Editing a nanobody against the type III secretion chaperone SycN

The nanobody covered a largely helical surface of SycN, a type III secretion chaperone from a gammaproteobacterium. Leucines, glycines and a phenylalanine gave the patch a nonpolar middle, while acidic side chains lay along the main helix and in the flanking loops. All structures and effects described here were computed, and none was measured.

The target sequence: MIEPGPDWWRAALADFGAGLGFADARAWTGDVLNLAVEEGKYLIDVERTGETVVLAVLRRAPVAEVEAKARLLLRATGFEHDHPFFLQAGLKGADVLVLAARVERAQSRGLFDALGLILGIYADMGL

The starting nanobody: QVQLQESGGGLVQAGGSLRLSCAASGITSPILTMAWYRQTPGKQRERIAIITFSGSPSYVDSVKGRFTISRDDAKNTMYLQMNSLIPEDTAVYYCNLLEIRRLNENPFWGRGTQVTVSS

Modelled complex:
Amino acid sequence: MIEPGPDWWRAALADFGAGLGFADARAWTGDVLNLAVEEGKYLIDVERTGETVVLAVLRRAPVAEVEAKARLLLRATGFEHDHPFFLQAGLKGADVLVLAARVERAQSRGLFDALGLILGIYADMGL
Amino acid sequence: QVQLQESGGGLVQAGGSLRLSCAASGITSPILTMAWYRQTPGKQRERIAIITFSGSPSYVDSVKGRFTISRDDAKNTMYLQMNSLIPEDTAVYYCNLLEIRRLNENPFWGRGTQVTVSS
């Protein structure tokens, strides 16, 4: 059974999904969302717990490069303190990089800001 | 096709100011971030300022307090106000952006504009 979630969350999801180009985003419900974008190049996982949301962006890397890329991600999560997100890096399986941001309800448009910052980190690494 | 055009560079004396612009054309979906980078010969590009979708700016320490980034979404244009310029600011300045529905093509880069600060 999936509860619809609070109004602020449903509005945030609808706005985020519409920005990504999903026409049905206003009908989305639940606390967990898994999106495949760019034909699976990126997987975007969004999960709400209370008033905190985790946005994670998963990106496959060539197996020969994955260890070096994972080390770059770890350094990137410790580098700037200007942006409003706590970032965490990880590795899923043998070759999937994970970069996640914690977004609080009070951070207006925080899902878009977090997505942009994470994608910028991947881009700076050549991904 | 997205294209970025930087402008506003030039020669300026130390202590002076310049305002750089980055105009984007071909934008068909929201711009997630815009950022300014600079590069001196023989060095890697350095990101010096970034502005998020919501308009939150951040800066590296070397320009904080002197440079201000801003964006105008109605014109798909971003600006860098550079005050109190010093010779160490001499570089080619590049803008880039990330567009939410063109993740395969991100980031988009401009061709760069030269800033030269004389003592």

Residues are numbered sequentially along each chain, without an antibody numbering scheme. Edits were always to the binder, and each mutant was built on and compared with the reference, the best design up to that point.

The first mutant was Phe53→Tyr + Leu98→Val + Asn104→Pro. In CDR2, Phe53 had rested against the target's Arg109 and Phe112, with a backbone hydrogen bond to Asp113. In CDR3, Leu98 had touched the target's Leu119, and Asn104 its Glu38. The mutant was predicted to bind far worse. All those contacts survived, and the tyrosine even added a hydrogen bond to Arg109, so the contacts did not explain the loss.

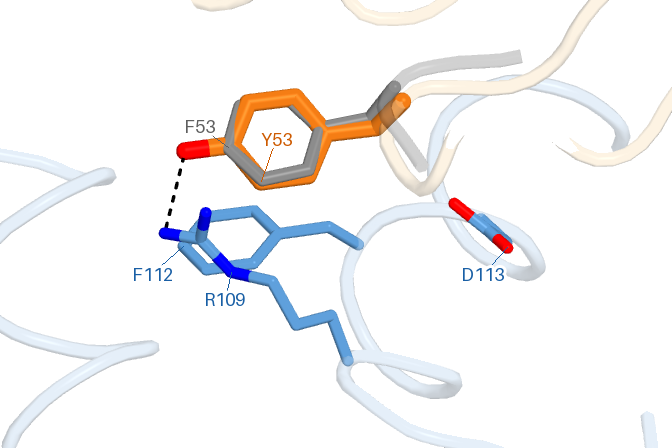
Phe53→Tyr beside the target's Arg109, Phe112 and Asp113, with the old side chain in gray, the new one in orange and target residues in blue. In every panel, a dashed line is a polar contact in that particular model; some don't hold up in repeat predictions, and the text doesn't count them.

Next came Thr52→Trp + Ser58→Leu + Ile100→Val. Thr52 had hydrogen-bonded to the target's Asp113 and leaned on Leu117, while Ser58 had met its Asp82. Ile100 in CDR3 had lain against the target's Gly19, Leu20, Phe112 and Leu115. The predicted effect was strongly negative, and the binder could not be placed reliably. Replacing a small hydrogen-bonding residue with a bulky ring was a plausible cause, though the other edits could have contributed.

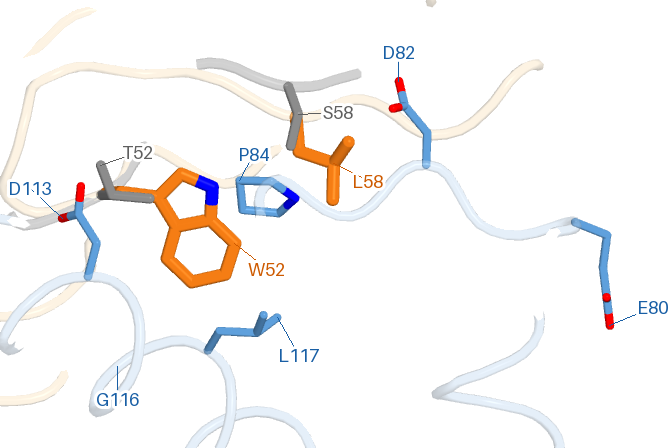
Thr52→Trp and Ser58→Leu near the target's Asp82, Pro84, Asp113 and Leu117.

Pro107→Leu changed a CDR3 residue that sat against the target's Ala123. It was expected to reduce affinity. Leucine touched the same alanine, so the cost may have come from losing the proline's restraint on the loop backbone.

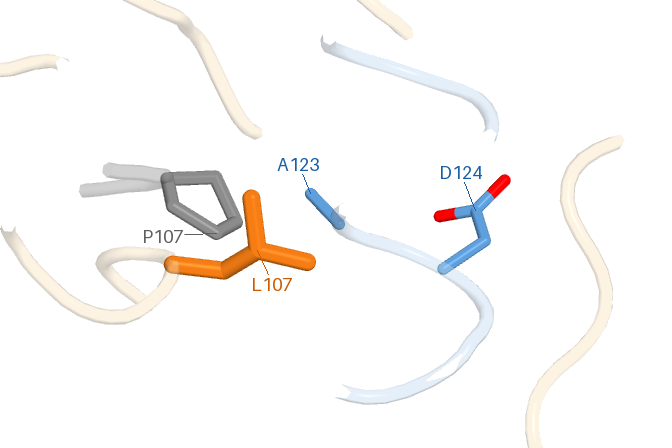
Pro107→Leu next to the target's Ala123 and Asp124.

Arg101→Phe, also in CDR3, replaced a side chain that hydrogen-bonded to the backbone of the target's Ala18 and Gly19 and lay along Leu20 and Gly21. This edit was predicted to destabilize the complex severely, leaving no trustworthy binding geometry. Carbonyls at the end of a helix welcome a positively charged hydrogen-bond donor, a role that phenylalanine presumably could not fill.

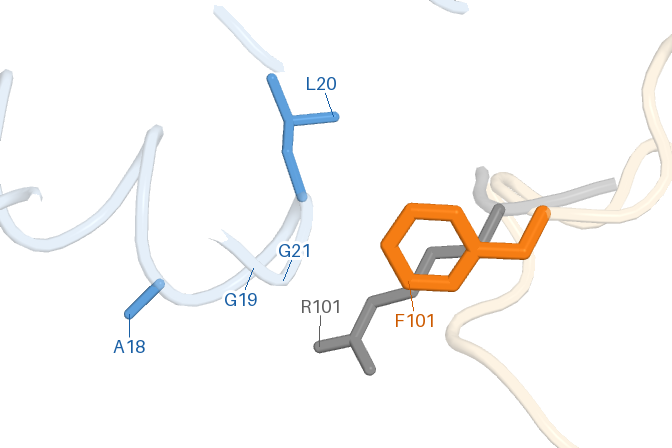
Arg101→Phe by the target's Ala18, Gly19, Leu20 and Gly21.

Phe53→Tyr + Leu98→Val revisited the residues facing the target's Arg109, Phe112 and Asp113 and its Leu119, this time leaving Asn104 alone. The pair was predicted to diminish binding sharply. Tyrosine again bonded to Arg109 and valine still reached Leu119, but the binder's Arg101 lost its hydrogen bond to the target's Gly19. The earlier proline at 104 was thus unnecessary for a large loss, although the blame could not be divided between these two edits.

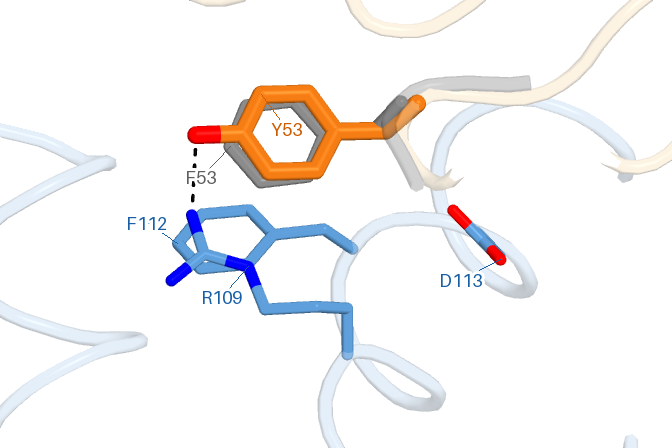
Phe53→Tyr with the target's Arg109, Phe112 and Asp113.

Ser56→Leu altered a CDR2 residue that only grazed the target's Asp113. The substitution was predicted to stabilize the complex. Leucine reached Pro84 in a neighboring target loop, probably burying nonpolar surface that serine was too short to cover. This mutant became the reference.

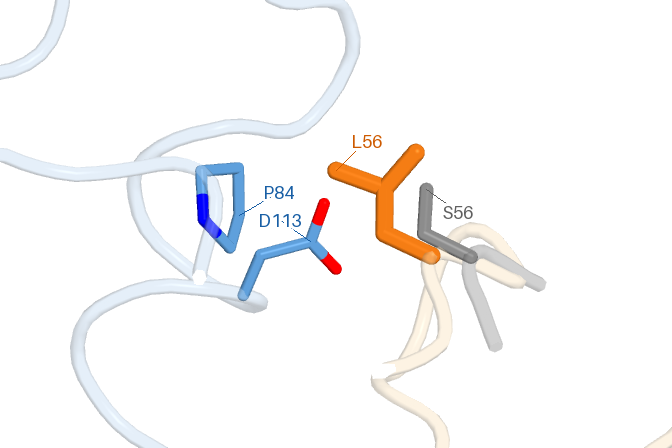
Ser56→Leu near the target's Pro84 and Asp113.

In Ile100→Leu + Pro107→Val, the isoleucine had been touching the target's Gly19, Leu20 and Phe112, and the proline its Ala123. A large drop in affinity was expected. Leu100 no longer met Leu20, and Val107 hardly reached Ala123. Looser packing may have been responsible, as may a less constrained loop, in keeping with the earlier replacement of Pro107.

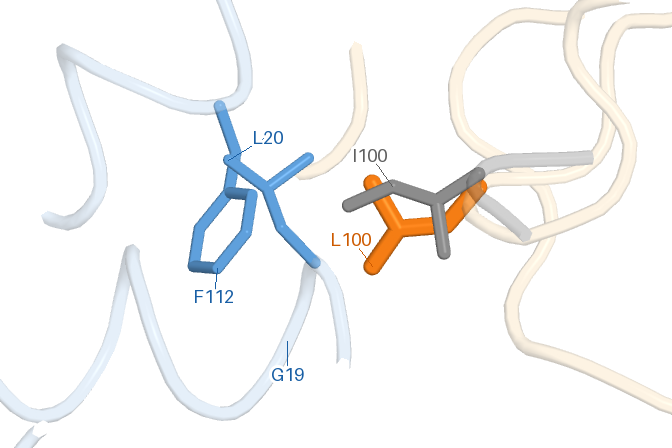
Ile100→Leu among the target's Gly19, Leu20 and Phe112.

Leu32→Pro + Pro57→Thr + Glu105→Leu involved all three CDRs. Leu32 in CDR1 had covered the target's Phe112, Leu115 and Gly116, whereas neither Pro57 nor Glu105 had a lasting contact. The combination was predicted to bind worse. The binder shifted, Pro32 missed Leu115, and Thr57 merely brushed the target's Asp82 and Pro84. Leu105, however, settled against the target's Glu38, Tyr42 and Leu119 and made a backbone hydrogen bond to Glu38. Any benefit there was apparently outweighed, perhaps by the poorer cover of the helix at position 32.

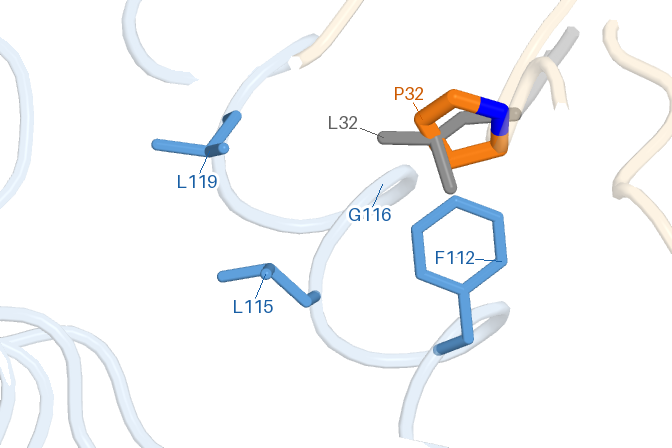
Leu32→Pro facing the target's Phe112, Leu115, Gly116 and Leu119.

The mutant Leu32→Phe + Leu98→Pro + Leu103→Ile exchanged three leucines. Leu32 had lain over the target's Phe112, Leu115 and Gly116, Leu98 against Leu119, and Leu103 against Glu38 and Leu119, with a backbone hydrogen bond to Glu38. The predicted effect was heavily negative, and no dependable model of the complex emerged. A ring at 32 might have crowded the helix, or a proline at 98 might have distorted the base of CDR3, but neither was tested alone.

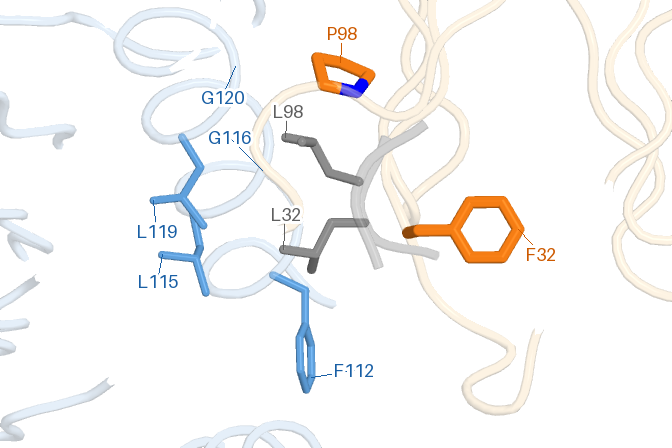
Leu32→Phe and Leu98→Pro, laid onto the reference's pose, near the target's Phe112, Leu115, Gly116 and Leu119.

Thr33→Leu + Glu105→Leu paired a CDR1 residue resting on the target's Gly116 with the glutamate that had no steady partner. Together they were expected to enhance affinity. Leu33 stayed on Gly116, while Leu105 nestled among the target's Val37, Glu38, Tyr42 and Leu119 and bonded to Glu38 through its backbone. The framework's Arg47 traded a salt bridge with the target's Asp124 for packing against it and a hydrogen bond to the backbone of Gly120. A leucine seemed better suited than an acid to a nonpolar site bordered by Glu38, though Leu33 may have shared the credit. Both edits went into the new reference.

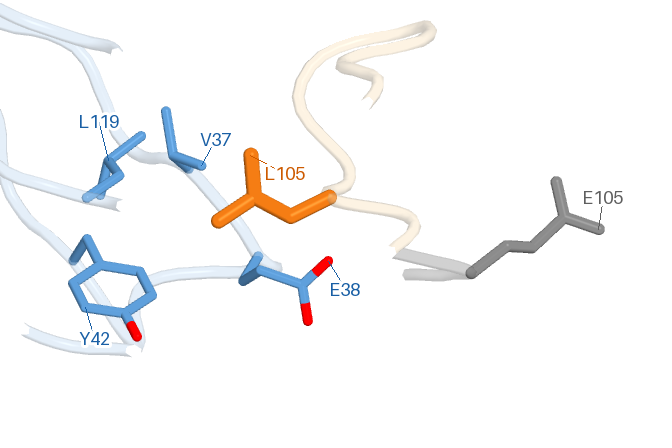
Glu105→Leu, with the old binder laid onto the new pose, among the target's Val37, Glu38, Tyr42 and Leu119.

Then came Pro30→Ser + Phe53→His + Asn104→Arg. Pro30 in CDR1 had touched the target's Gly19 and Phe112, Phe53 still met Arg109, Phe112 and Asp113, and Asn104 only skimmed Glu38 and Glu39. This set was predicted to boost binding. Ser30 hydrogen-bonded to the backbone of Gly19 while staying against Phe112. His53 let go of Arg109 but kept its other contacts, and Arg104 formed a salt bridge with Glu39. Better polar pairing at the rim was a likely reason, although no single edit could be credited. All three were carried forward in the reference.

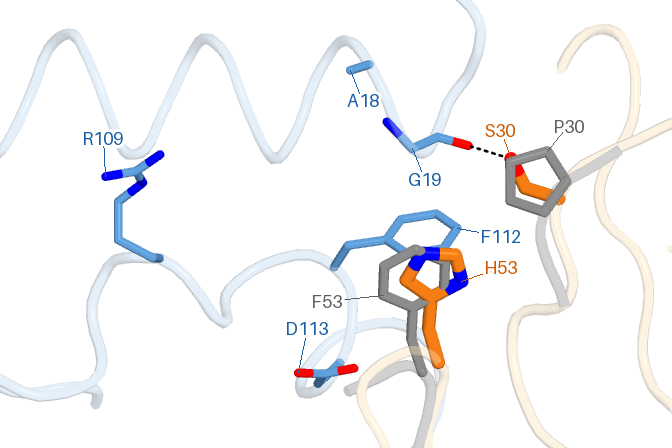
Phe53→His and Pro30→Ser near the target's Gly19, Arg109, Phe112 and Asp113.

Pro57→Thr + Leu105→Phe changed a proline that by now faintly touched the target's Asp82 and Pro84, and the leucine lodged among its Val37, Glu38, Tyr42 and Leu119. The predicted effect was negative. Both new residues kept the same partners, but the binder's Ser58 lost a hydrogen bond to the target's His83, and Ile100 came away from the target's Val37. The larger ring may have nudged CDR3, or removing the proline may have loosened CDR2.

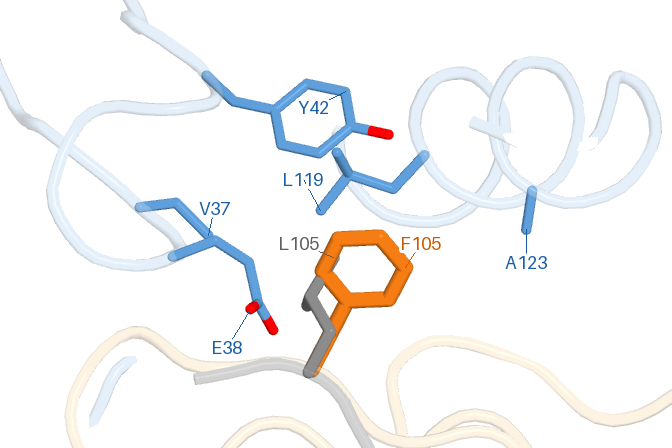
Leu105→Phe with the target's Val37, Glu38, Tyr42 and Leu119.

For Leu32→Asn + Leu56→Trp, the starting contacts were Leu32 on the target's Phe112, Leu115 and Gly116, and Leu56 on its Pro84, Phe85 and Asp113. The edits were predicted to destabilize the complex greatly. Asn32 found no lasting partner, Trp56 retained only Pro84, and the binder's Ser30 and Ser58 lost hydrogen bonds. Its Ile31 moved onto the target's Gly19 and Phe112, evidently without making up the difference. A polar amide probably suited the nonpolar helix face poorly, and tryptophan may have been too large for its site.

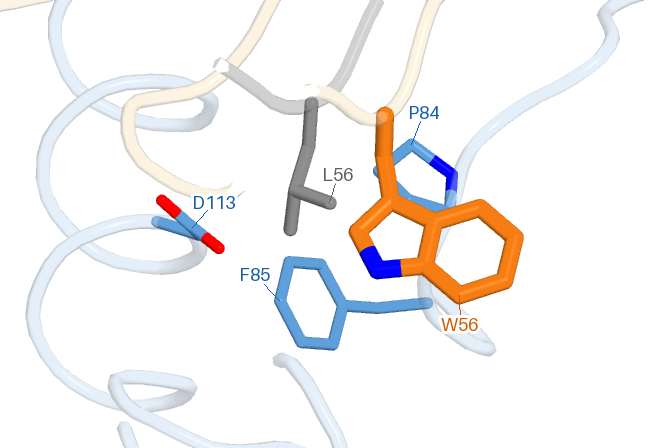
Leu56→Trp beside the target's Pro84, Phe85 and Asp113.

Leu56→Tyr changed only that leucine against the target's Pro84, Phe85 and Asp113. It was predicted to diminish binding. Tyrosine held Pro84 and Asp113 but missed Phe85, and the binder's Ile100 parted from the target's Val37. Since serine had also fared worse than leucine, the site appeared to favor a compact, branched hydrocarbon over either a small polar group or a flat ring.

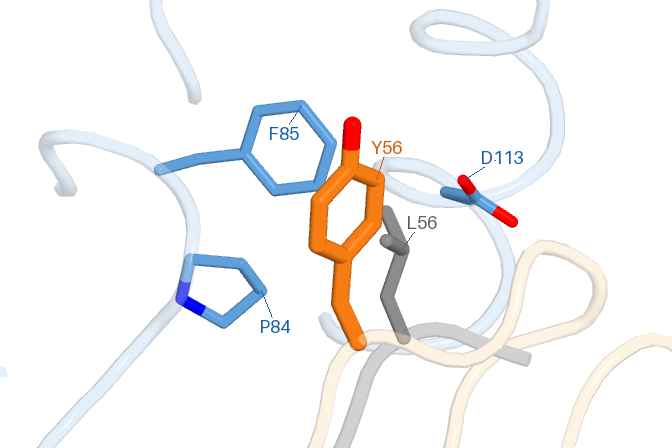
Leu56→Tyr beside the target's Pro84, Phe85 and Asp113.

Leu56→Met + Leu105→Gly replaced that same leucine along with the one facing the target's Val37, Glu38, Tyr42 and Leu119. Affinity was expected to fall steeply. Met56 touched only the target's Pro84, Gly105 made no steady contact, and the binder shifted, pulling its Ser30 off the target's Gly19 and Phe112. Emptying the site at 105 was the likelier cause, but methionine's share remained unknown.

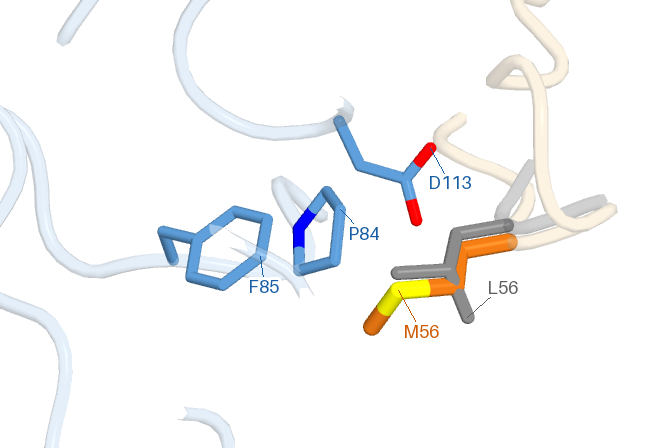
Leu56→Met beside the target's Pro84, Phe85 and Asp113.

Ile50→Leu + Ile100→Ser altered a CDR2 residue lying on the target's Leu117 and the CDR3 residue then touching its Val37 and Phe112. This mutant was predicted to bind worse. Leu50 kept Leu117, whereas Ser100 held only Phe112. The binder's Arg47 regained its salt bridge with the target's Asp124, and its Arg102 made a backbone hydrogen bond with the target's Leu20. These gains may have been too small to offset the lost nonpolar bulk at 100.

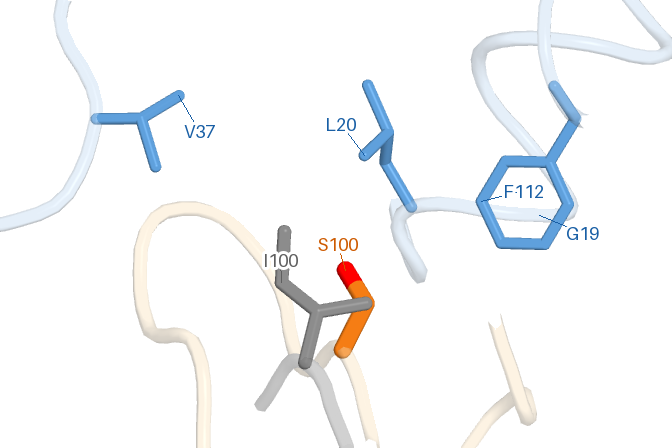
Ile100→Ser near the target's Gly19, Leu20, Val37 and Phe112.

The best design overall therefore carried Pro30→Ser + Thr33→Leu + Phe53→His + Ser56→Leu + Asn104→Arg + Glu105→Leu. It was predicted to bind far better than the starting nanobody, with a confidently modelled interface.

Its sequence: QVQLQESGGGLVQAGGSLRLSCAASGITSSILLMAWYRQTPGKQRERIAIITHSGLPSYVDSVKGRFTISRDDAKNTMYLQMNSLIPEDTAVYYCNLLEIRRLRLNPFWGRGTQVTVSS

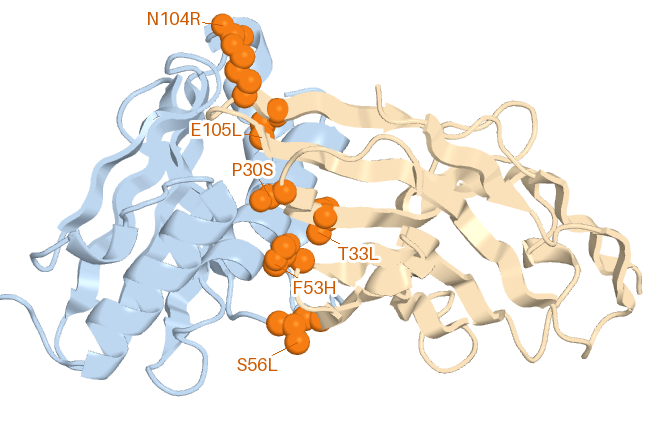
The whole final complex, with the target in pale blue, the binder in pale orange and the side chains that differ from the start as orange spheres.

For this target, the predictions favored medium-sized aliphatic side chains on the nonpolar patches. The binder's Leu32 covered the target's Phe112, Leu115 and Gly116, Ile50 met Leu117, Leu98 met Leu119, and Ile100 bridged Val37 and Phe112. Leu56 on the target's Pro84 and Phe85 had the most direct support, while Leu105 filled the site formed by Val37, Glu38, Tyr42 and Leu119.

Around these patches, the favored design supplied polar partners. The binder's Thr52, Ser54 and the backbone of His53 bonded to the target's Asp113, Tyr37 to Asp124, and Ser30 to the backbone of Gly19. The binder's Lys64 and Arg104 paired with the target's Asp82 and Glu39, and the backbones of Leu103 and Leu105 held Glu38.

Single edits argued against phenylalanine in place of the binder's Arg101, leucine in place of Pro107, and tyrosine at 56. With less certainty, because the edits came in groups, the predictions also disfavored replacing Leu32, Leu98 or Ile100, putting bulk at 52, tyrosine at 53 or threonine at 57, and using either a ring or a glycine at 105.